The target is a nucleotidyltransferase from Bacillaceae, possibly a single domain of it.

Target sequence: MIIPKNVNDQIVEISQKSPCIKKVVLFGSRAYGDNKERSDIDLAVFAPEISQREWAKFIELIDESLETLLKIDLVLWETAPEKLKEEIKKCHYVLYEK

Starting nanobody, numbered sequentially along the chain: QVQLVESGGGSVQAGGSLRLSCAASGNTFSISNMGWFRQGPGKEREGVASILRGVSPAYYTDSVKGRFTISQDNAKNTIYLQMNSLKPEDTAMYFCAGTGAGFFGVSKPRYYDYWGRGTQVTVSS

Backbone model:
């Protein structure tokens, strides 16, 4: 399991309830398959019409709701640095797509 | 261009407090997140705290929760780090960082585009 099943299910559930969220992908060490048990969970979120306020609310919901001790890093795709976008394009695993 | 300038570093005894400031200047509209990183002797640079400009919440690494508070003054394009109950292990060069990404989390240096030169914090036992 690239990430714990309960965490995966919670990400999907929260994303389904958030209309601006179009896709969520896992990247970083967990997507490469060279992660350790305690590695961060790195997520890129595709939401081309999301406002900063809506993005902050999504962040807060993830932070409050996920039942894990693992650190979750969220990156908004539309504003991510170009070098990070290239990393994500090369290797990712889609967790949710609307 | 964007410049980030840290201030407020110094030496303090364990249990003491310091307040760091980071003023952003230049094309600051290109920055949506700001945060603090630190690098101790022989260690990798690690995230300490971060904040999305204009909104809550703020995010902290576990080792500083309850002791450090990040805050912002958007009118001045400035973030602060109030550091209380300082410990010798907090000794490090502290860096202000900024990114145009809608990033959040106490996270990895490669997510940040802009960096200050750093300000030294030394906590003696």
């Amino acid at each position: 399991m690239i990430i714990p099943k309960n965490v995966n299910d919670q990400i999907v559930e929260i994303s389904q309830k958030s209309p601006c969220i179009k896709k969520v992908v896992l990247f970083g060490s967990r997507a490469y398959g060279d992660n350790k048990e305690r590695s961060d969970i790195d997520l890129a979120v595709f939401a081309p019409e999301i406002s900063q306020r809506e993005w902050a609310k999504f962040i807060e919901l993830i932070d409050e709701s996920l039942e894990t001790l693992l650190k979750i890093d969220l990156v908004l795709w539309e504003t991510a640095p170009e070098k990070l976008k290239e990393e994500i394009k090369k290797c990712h695993y889609v967790l949710y797509e609307k | 261009q964007v410049q980030l300038v840290e201030s407020g570093g110094g030496s303090v005894q364990a249990g003491g407090s310091l307040r760091l400031s980071c003023a952003a200047s230049g094309n600051t509209f290109s920055i949506s997140n700001m945060g603090w990183f630190r690098q101790g002797p022989g260690k990798e640079r690690e995230g300490v705290a971060s904040i999305l400009r204009g909104v809550s919440p703020a995010y902290y690494t576990d080792s500083v929760k309850g002791r450090f508070t990040i805050s912002q003054d958007n009118a001045k394009n400035t973030i602060y780090l109030q550091m209380n109950s300082l410990k010798p292990e907090d000794t490090a060069m502290y860096f202000c960082a900024g990114t145009g990404a809608g990033f959040f989390g106490v996270s990895k240096p490669r997510y940040y585009d802009y960096w200050g030169r750093g300000t030294q914090v030394t906590v003696s036992s």

Every structure and outcome here comes from computation, and none from measurement.

## Variant 1: G100F and Y111D

With G100F and Y111D, both in CDR3, the variant is predicted to bind about as well as the parent, the starting nanobody. G100 only grazes target T79, whereas F100 rests against target V75, P81 and L84. Y111 gives up its packing on target F27, D73, V75 and L84 and its hydrogen bond to D42, and D111 forms a salt bridge with target K71. Gains may offset losses, but the binder also docks differently, which complicates the comparison. The parent stays.

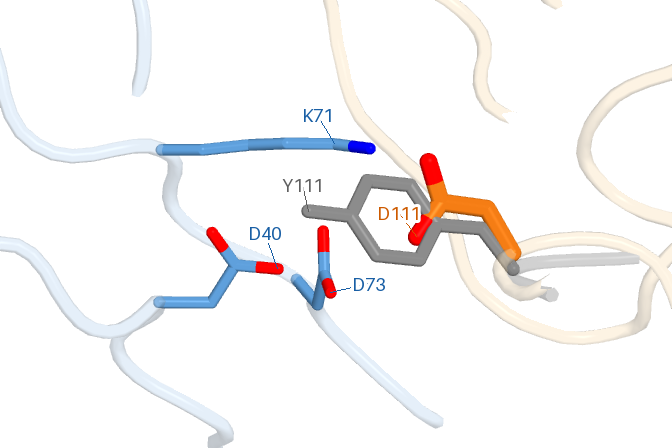
Y111D near target D40, K71 and D73, with the old binder laid onto the new pose, the old side chain in gray, the new in orange and target residues in blue. Here and below, any dashes link polar atoms that lie close in one sampled model; the discussion ignores those that don't recur across predictions.

## Variant 2: R53Y and F103P

For R53Y in CDR2 and F103P in CDR3, the computed comparison with the parent reads worse. In the parent, the backbone of R53 hydrogen-bonds to target Q52, and F103 lies against V75 on a target strand. The variant has no reliable pose, so its contacts are unknown. Proline restricts the backbone and may distort CDR3, though either substitution could be responsible. Neither is kept.

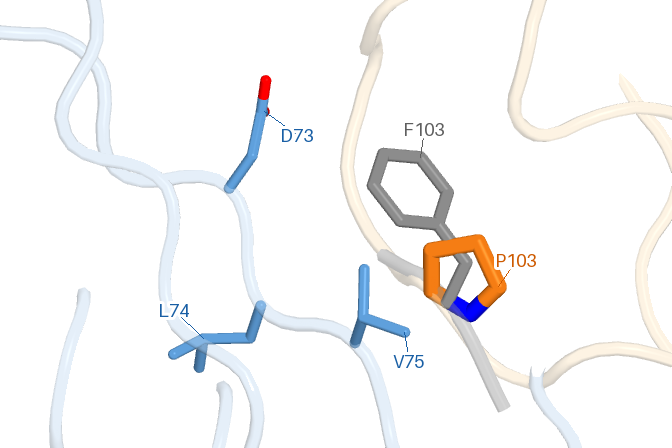
F103P beside target D73, L74 and V75.

## Variant 3: T99L, G102S and F104D

On this prediction, T99L, G102S and F104D together weaken binding. T99 has no consistent target contact, while the G102 backbone hydrogen-bonds to target W55 and T79. F104 packs against target I59, D63 and L74 and pairs its backbone with that of L74. The variant cannot be placed with confidence. Aspartate is a plausible culprit, since it would bring a negative charge into a largely nonpolar site beside the acidic target D63. All three are discarded.

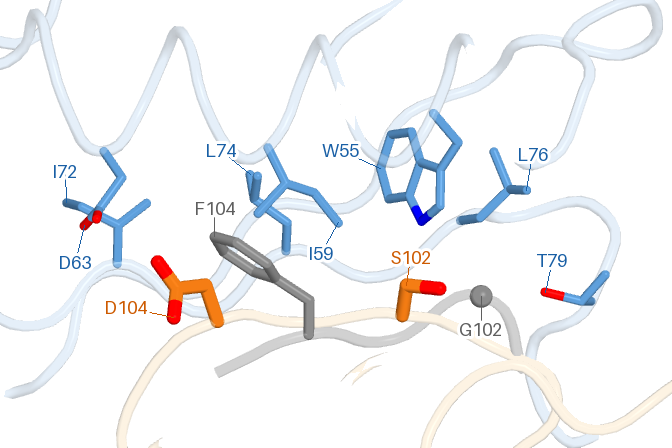
F104D and G102S with target W55, I59, D63, I72, L74, L76 and T79.

## Variant 4: V106L and R110Y

Carrying V106L and R110Y in CDR3, the variant is expected to bind less strongly than the parent. V106 only brushes target K71 and D73, but R110 forms a salt bridge with E87 on a target helix. Neutral tyrosine cannot supply that charge pairing, which may explain the decline, although no dependable pose emerges to confirm it. The parent is retained.

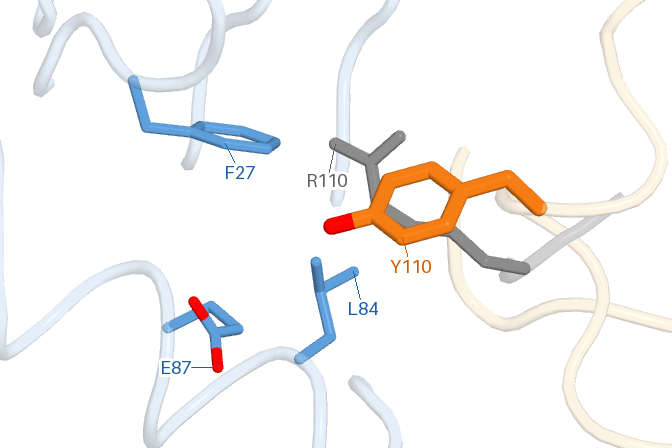
R110Y near target F27, L84 and E87.

## Variant 5: F104W, G105R and Y111L

Should F104W, G105R and Y111L be made, predicted recognition of the target deteriorates. The substitutions enlarge the ring that sits against target I59 and L74, put a long charged side chain on a glycine that skims target D73, and remove the hydroxyl-bearing ring that hydrogen-bonds to target D42. The resulting pose is uncertain. Crowding and lost contacts are both possible causes, and the set is dropped.

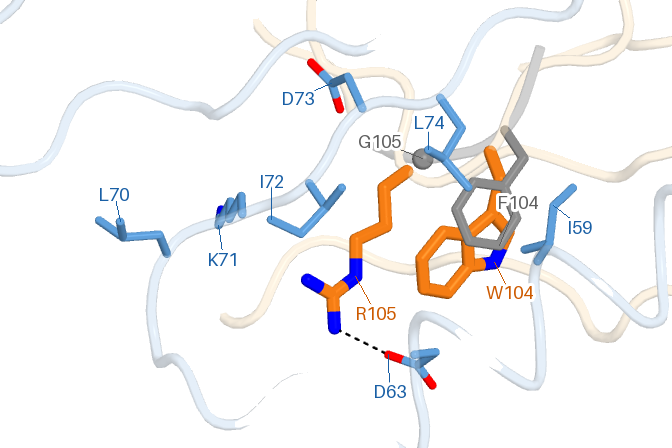
F104W and G105R with target I59, D63, L70, K71, I72, D73 and L74.

## Variant 6: S107H and R110H

Against the parent, the variant with S107H and R110H loses on predicted affinity. S107 has only marginal contact with target D73, and the variant yields no trustworthy pose. Histidine is shorter than arginine and mostly uncharged at neutral pH, so it is probably a poor partner for target E87. As with R110Y, however, a second substitution shares the result. The parent is unchanged.

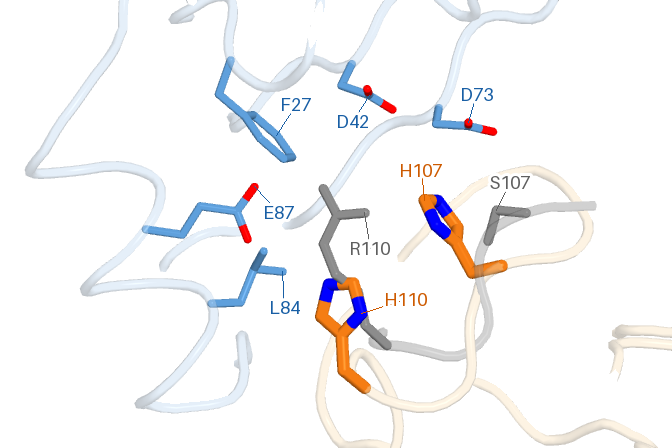
R110H and S107H with target F27, D42, D73, L84 and E87.

## Variant 7: L52D and F103N

With L52D in CDR2 and F103N in CDR3, the variant is modelled as a poorer binder than the parent. L52 and F103 cover target A56 and V75, respectively, and neither target side chain can hydrogen-bond. Burying polar groups against them would likely cost hydration with little return, though the variant's docking is too uncertain to show this. Both are set aside.

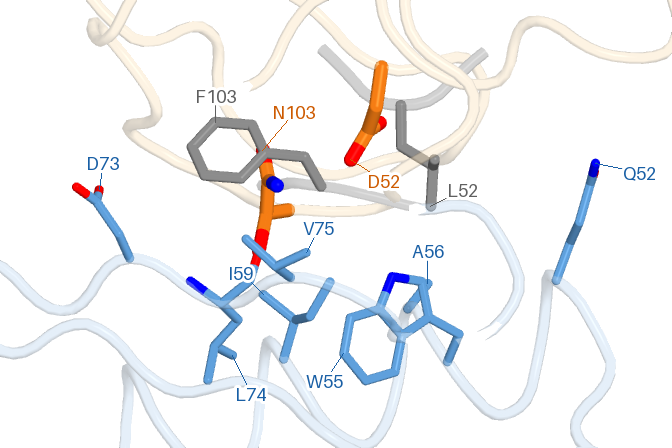
F103N and L52D with target Q52, W55, A56, I59, D73, L74 and V75.

## Variant 8: P57L, F103I and V106T

For P57L, F103I and V106T, the computed comparison with the parent comes out better. In CDR2, position 57 moves its packing from target E60 to the nonpolar I59 on the same helix. I103 covers target V75 as phenylalanine did, so that contact needs no aromatic ring. Where V106 made only glancing contact, T106 hydrogen-bonds to target D40 and D73 and packs against D40 and K71. Its hydroxyl plausibly suits this charged patch.

The backbone hydrogen bonds from R53 to target Q52 and from G102 to target W55 disappear. The net gain belongs to the three substitutions jointly, and this variant becomes the parent.

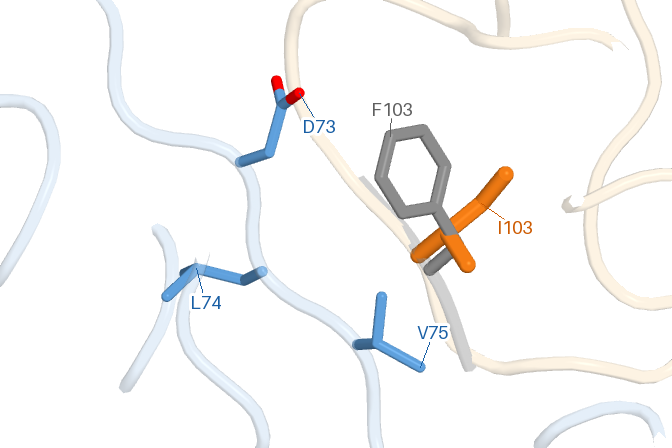
F103I beside target D73, L74 and V75.

## Variant 9: L52S, A101T and T106N

By this prediction, L52S, A101T and T106N make binding weaker. A101 only grazes target T79, A80 and P81, while T101 packs on T79 and A80 and hydrogen-bonds to T79 and the backbones of L76 and A80. However, S52 loses the light contact that leucine had with the target helix, and N106 replaces threonine's hydrogen bonds with a faint touch on target D73. Those losses may outweigh the new bonds, and nothing is carried forward.

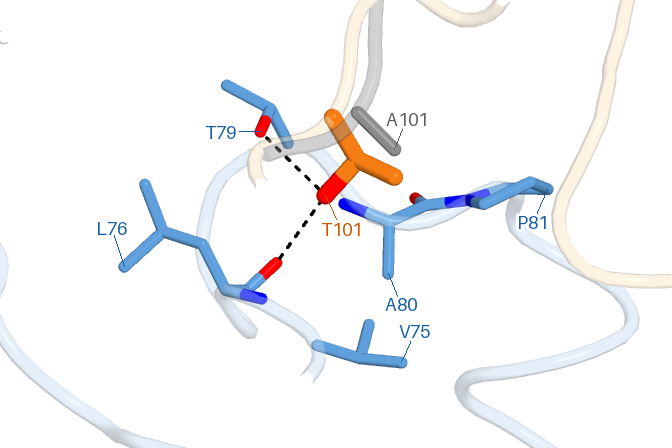
A101T with target V75, L76, T79, A80 and P81.

## Variant 10: G102P

The G102P variant is expected to bind the target less strongly than the parent. Proline adds packing on target W55 and L76 and keeps the backbone pairing with L76. The backbone hydrogen bond from position 102 to target T79 is lost, although G100 gains one. Proline has no amide hydrogen to donate and little backbone freedom, which probably costs more than its packing earns. G102 stays for this round.

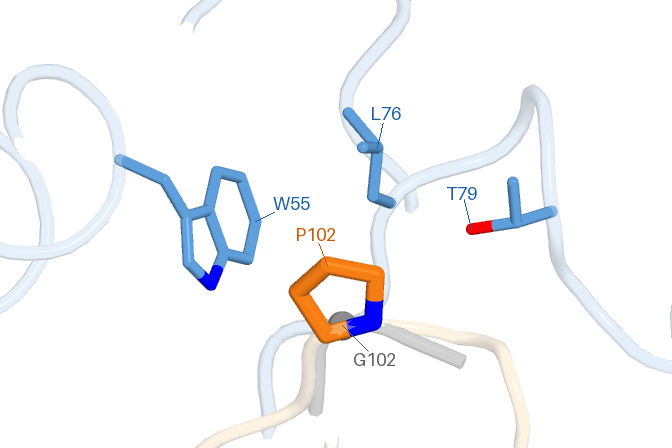
G102P beside target W55, L76 and T79.

## Variant 11: A101M

If A101M is made, predicted recognition of the target improves greatly. Alanine scarcely reaches the surface, whereas methionine lies across target V75, A80 and P81, where a strand meets a loop. Its long, flexible, nonpolar side chain appears to fill space that alanine leaves empty. In CDR2, L52 also regains packing on target A56, and R53 recovers its backbone hydrogen bond to target Q52. As the only substitution, A101M earns the credit, and it enters the parent.

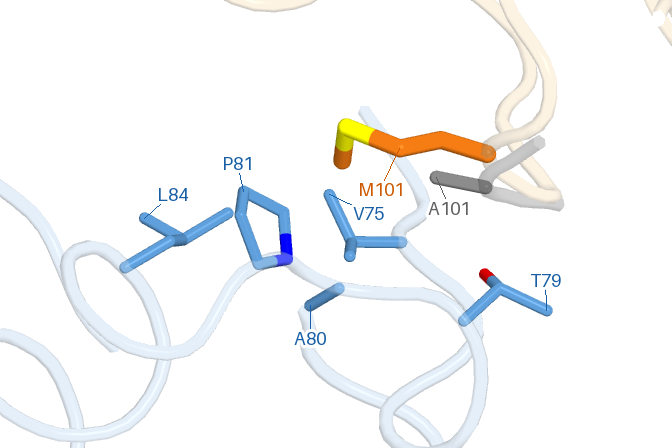
A101M with target V75, T79, A80, P81 and L84.

## Variant 12: I103R and R110Y

Against the parent, the variant with I103R and R110Y loses heavily on predicted affinity. No convincing pose is found. One substitution puts a charge where isoleucine covers target V75, and the other removes the charge that pairs with target E87. Moving an arginine within CDR3 thus seems to mismatch both sites, though their shares cannot be separated. Both are rejected.

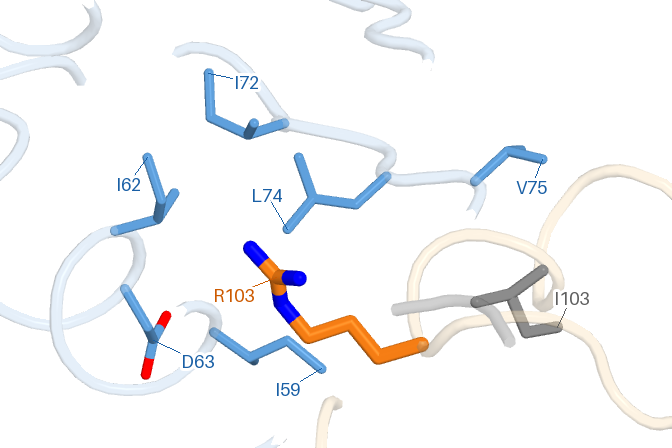
I103R with target I59, I62, D63, I72, L74 and V75, with the variant laid onto the earlier design's pose.

## Variant 13: R53L and G102L

With R53L and G102L, the variant is predicted to be a better binder than the parent. L53 keeps the hydrogen bond to target Q52, which depends on the backbone. L102 adds packing against target Q52, W55, L76 and T79 and, unlike proline, preserves the backbone bonds to both L76 and T79. Filling this space without disturbing the backbone is the likelier source of the gain, although R53L may contribute. Both pass into the parent.

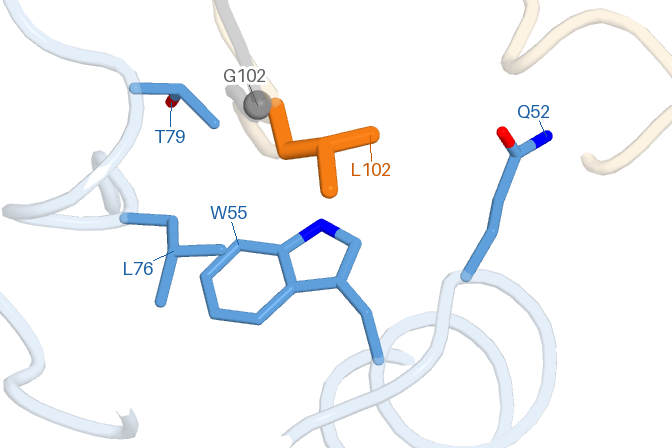
G102L among target Q52, W55, L76 and T79.

## Variant 14: L52I, L57M and F104V

For L52I, L57M and F104V, the computed comparison with the parent is far worse. L52 packs on target Q52 and A56, but I52 only skims W55 and I59, and L53 loses its bond to target Q52. M57 keeps leucine's contacts with target A56, I59 and E60. V104 retains target I59 and L74, including the backbone pairing, but no longer reaches D63.

M101 picks up target L84, yet the smaller side chain at 104 and earlier branching at 52 probably loosen the fit along the target helix. Staying nonpolar is evidently not enough, and the parent stands.

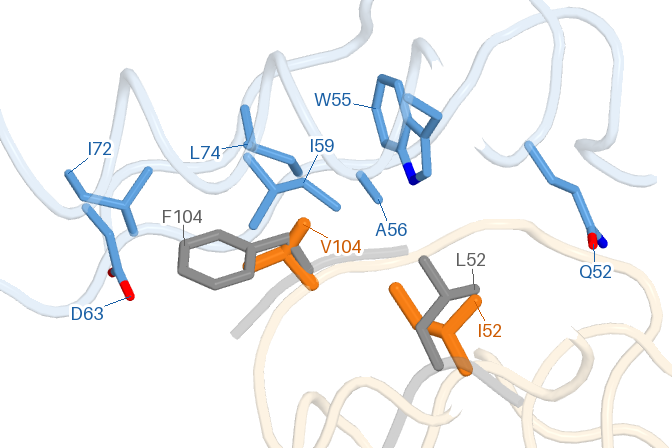
F104V and L52I with target Q52, W55, A56, I59, D63, I72 and L74.

## Variant 15: M101L and F104E

On this prediction, M101L and F104E make binding much weaker. The variant has no well-defined pose. Glutamate, like aspartate before it, would replace the F104 ring with a negative charge near target I59, L74 and D63. Branched leucine might also fit target V75, A80 and P81 less well than methionine, but this pairing cannot tell us. Neither is adopted.

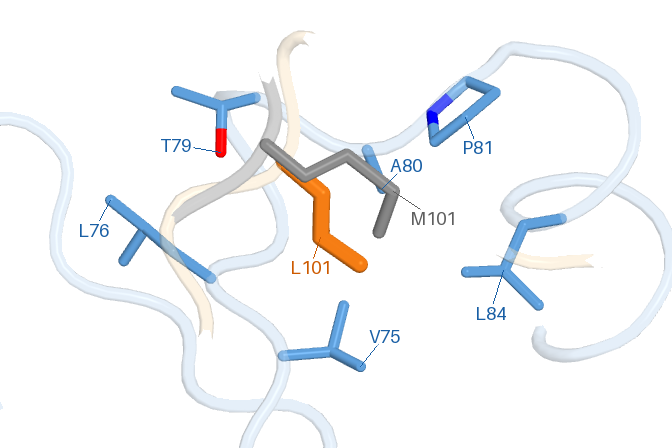
M101L with target V75, L76, T79, A80, P81 and L84.

## Variant 16: S32N and G54E

Carrying S32N in CDR1 and G54E in CDR2, the variant is expected to bind more strongly than the parent. S32 has no stable contact, whereas the longer N32 hydrogen-bonds to target Q52. E54 packs against the same glutamine, which glycine hardly touched. Meanwhile, L52 and the L53 backbone let go of it. The two polar side chains may suit Q52 better than the contacts they replace, and the pair is carried forward.

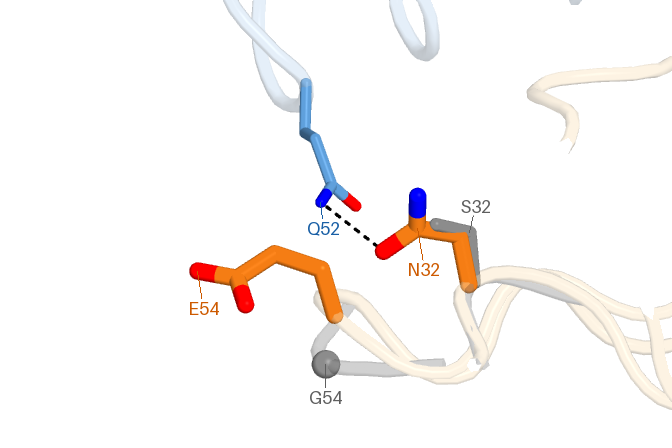
G54E and S32N beside target Q52.

## Variant 17: A58T and G100S

Should A58T and G100S be made, predicted recognition continues about unaltered. Position 58 in CDR2 makes no lasting target contact with either residue, and S100 grazes target T79 as glycine did. Elsewhere, V55, L57 and M101 lose packing on target R53, E60 and T79, respectively, with little apparent cost. The parent is kept.

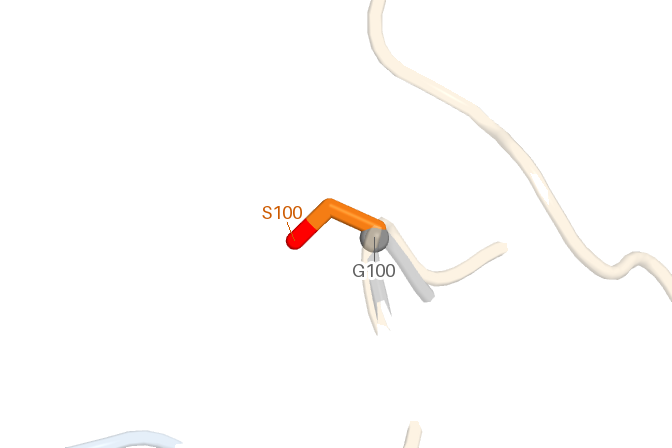
G100S, with no target residue close enough to be drawn.

## Variant 18: M101F, L102W and Y111W

Against the parent, the variant with M101F, L102W and Y111W loses by a wide margin on predicted affinity. F101 touches the same target residues as methionine. W102 keeps leucine's contacts and extends to target I50 and S51, while W111 trades target L84 for F27, D73, L74 and V75. These contacts do not explain the decline. Three bulky rings may strain CDR3, and none is kept.

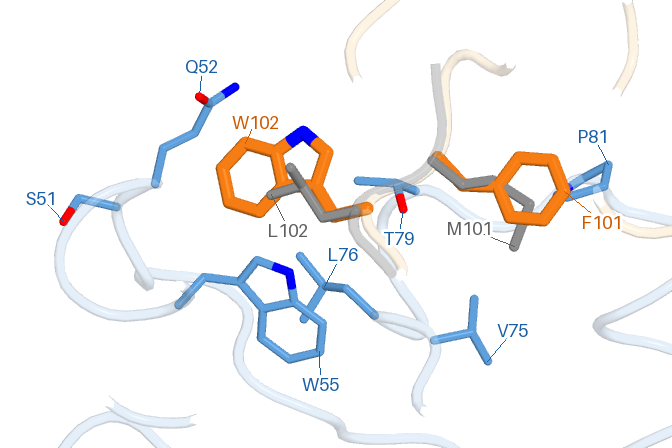
L102W and M101F with target S51, Q52, W55, V75, L76, T79 and P81.

## The resulting design

The best design is variant 16, which combines S32N, R53L, G54E, P57L, A101M, G102L, F103I and V106T. It has a confidently modelled interface and is predicted to bind far better than the starting nanobody.

Final sequence: QVQLVESGGGSVQAGGSLRLSCAASGNTFSINNMGWFRQGPGKEREGVASILLEVSLAYYTDSVKGRFTISQDNAKNTIYLQMNSLKPEDTAMYFCAGTGMLIFGTSKPRYYDYWGRGTQVTVSS

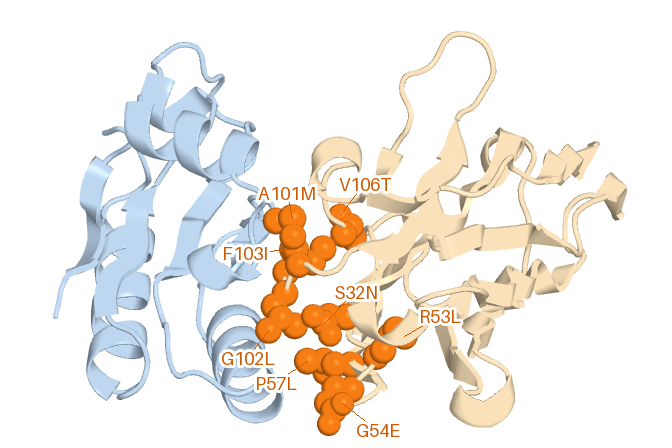
The whole final complex, with the target in pale blue, the binder in pale orange and side chains that differ from the start as orange spheres.

## What this target wants from a binder

The predictions favor a nonpolar CDR3 core at positions 101 to 104, bonded through its backbone to target L74 and L76. The clearest preference is for flexible methionine at 101, across target V75, T79, A80 and P81. The best design also has leucine at 102 against target W55 and L76, isoleucine at 103 on target V75, and phenylalanine at 104 between target I59 and L74. Every variant that replaces F104 fares worse, though always with other substitutions present.

Around this core, the predictions favor positive charges facing acidic residues: K108, which is never varied, with target D40 and D42, and R110 with target E87. Y111 rests on target L84. Threonine at 106 arrives in an improved variant, but its hydrogen bonds do not persist in the final model. Along the target helix, the favored arrangement has leucines at 52 and 57 on target A56, Y59 against target I59 and D63, and polar N32 and E54 at target Q52.

The predictions argue against proline at 102 and, less directly, against charged or polar side chains at 52, 103 and 104, loss of the charge at 110, and several large rings added to CDR3 at once. They favor side chains that fit the available space and preserve the backbone bonds, since extra contacts alone do not ensure a gain.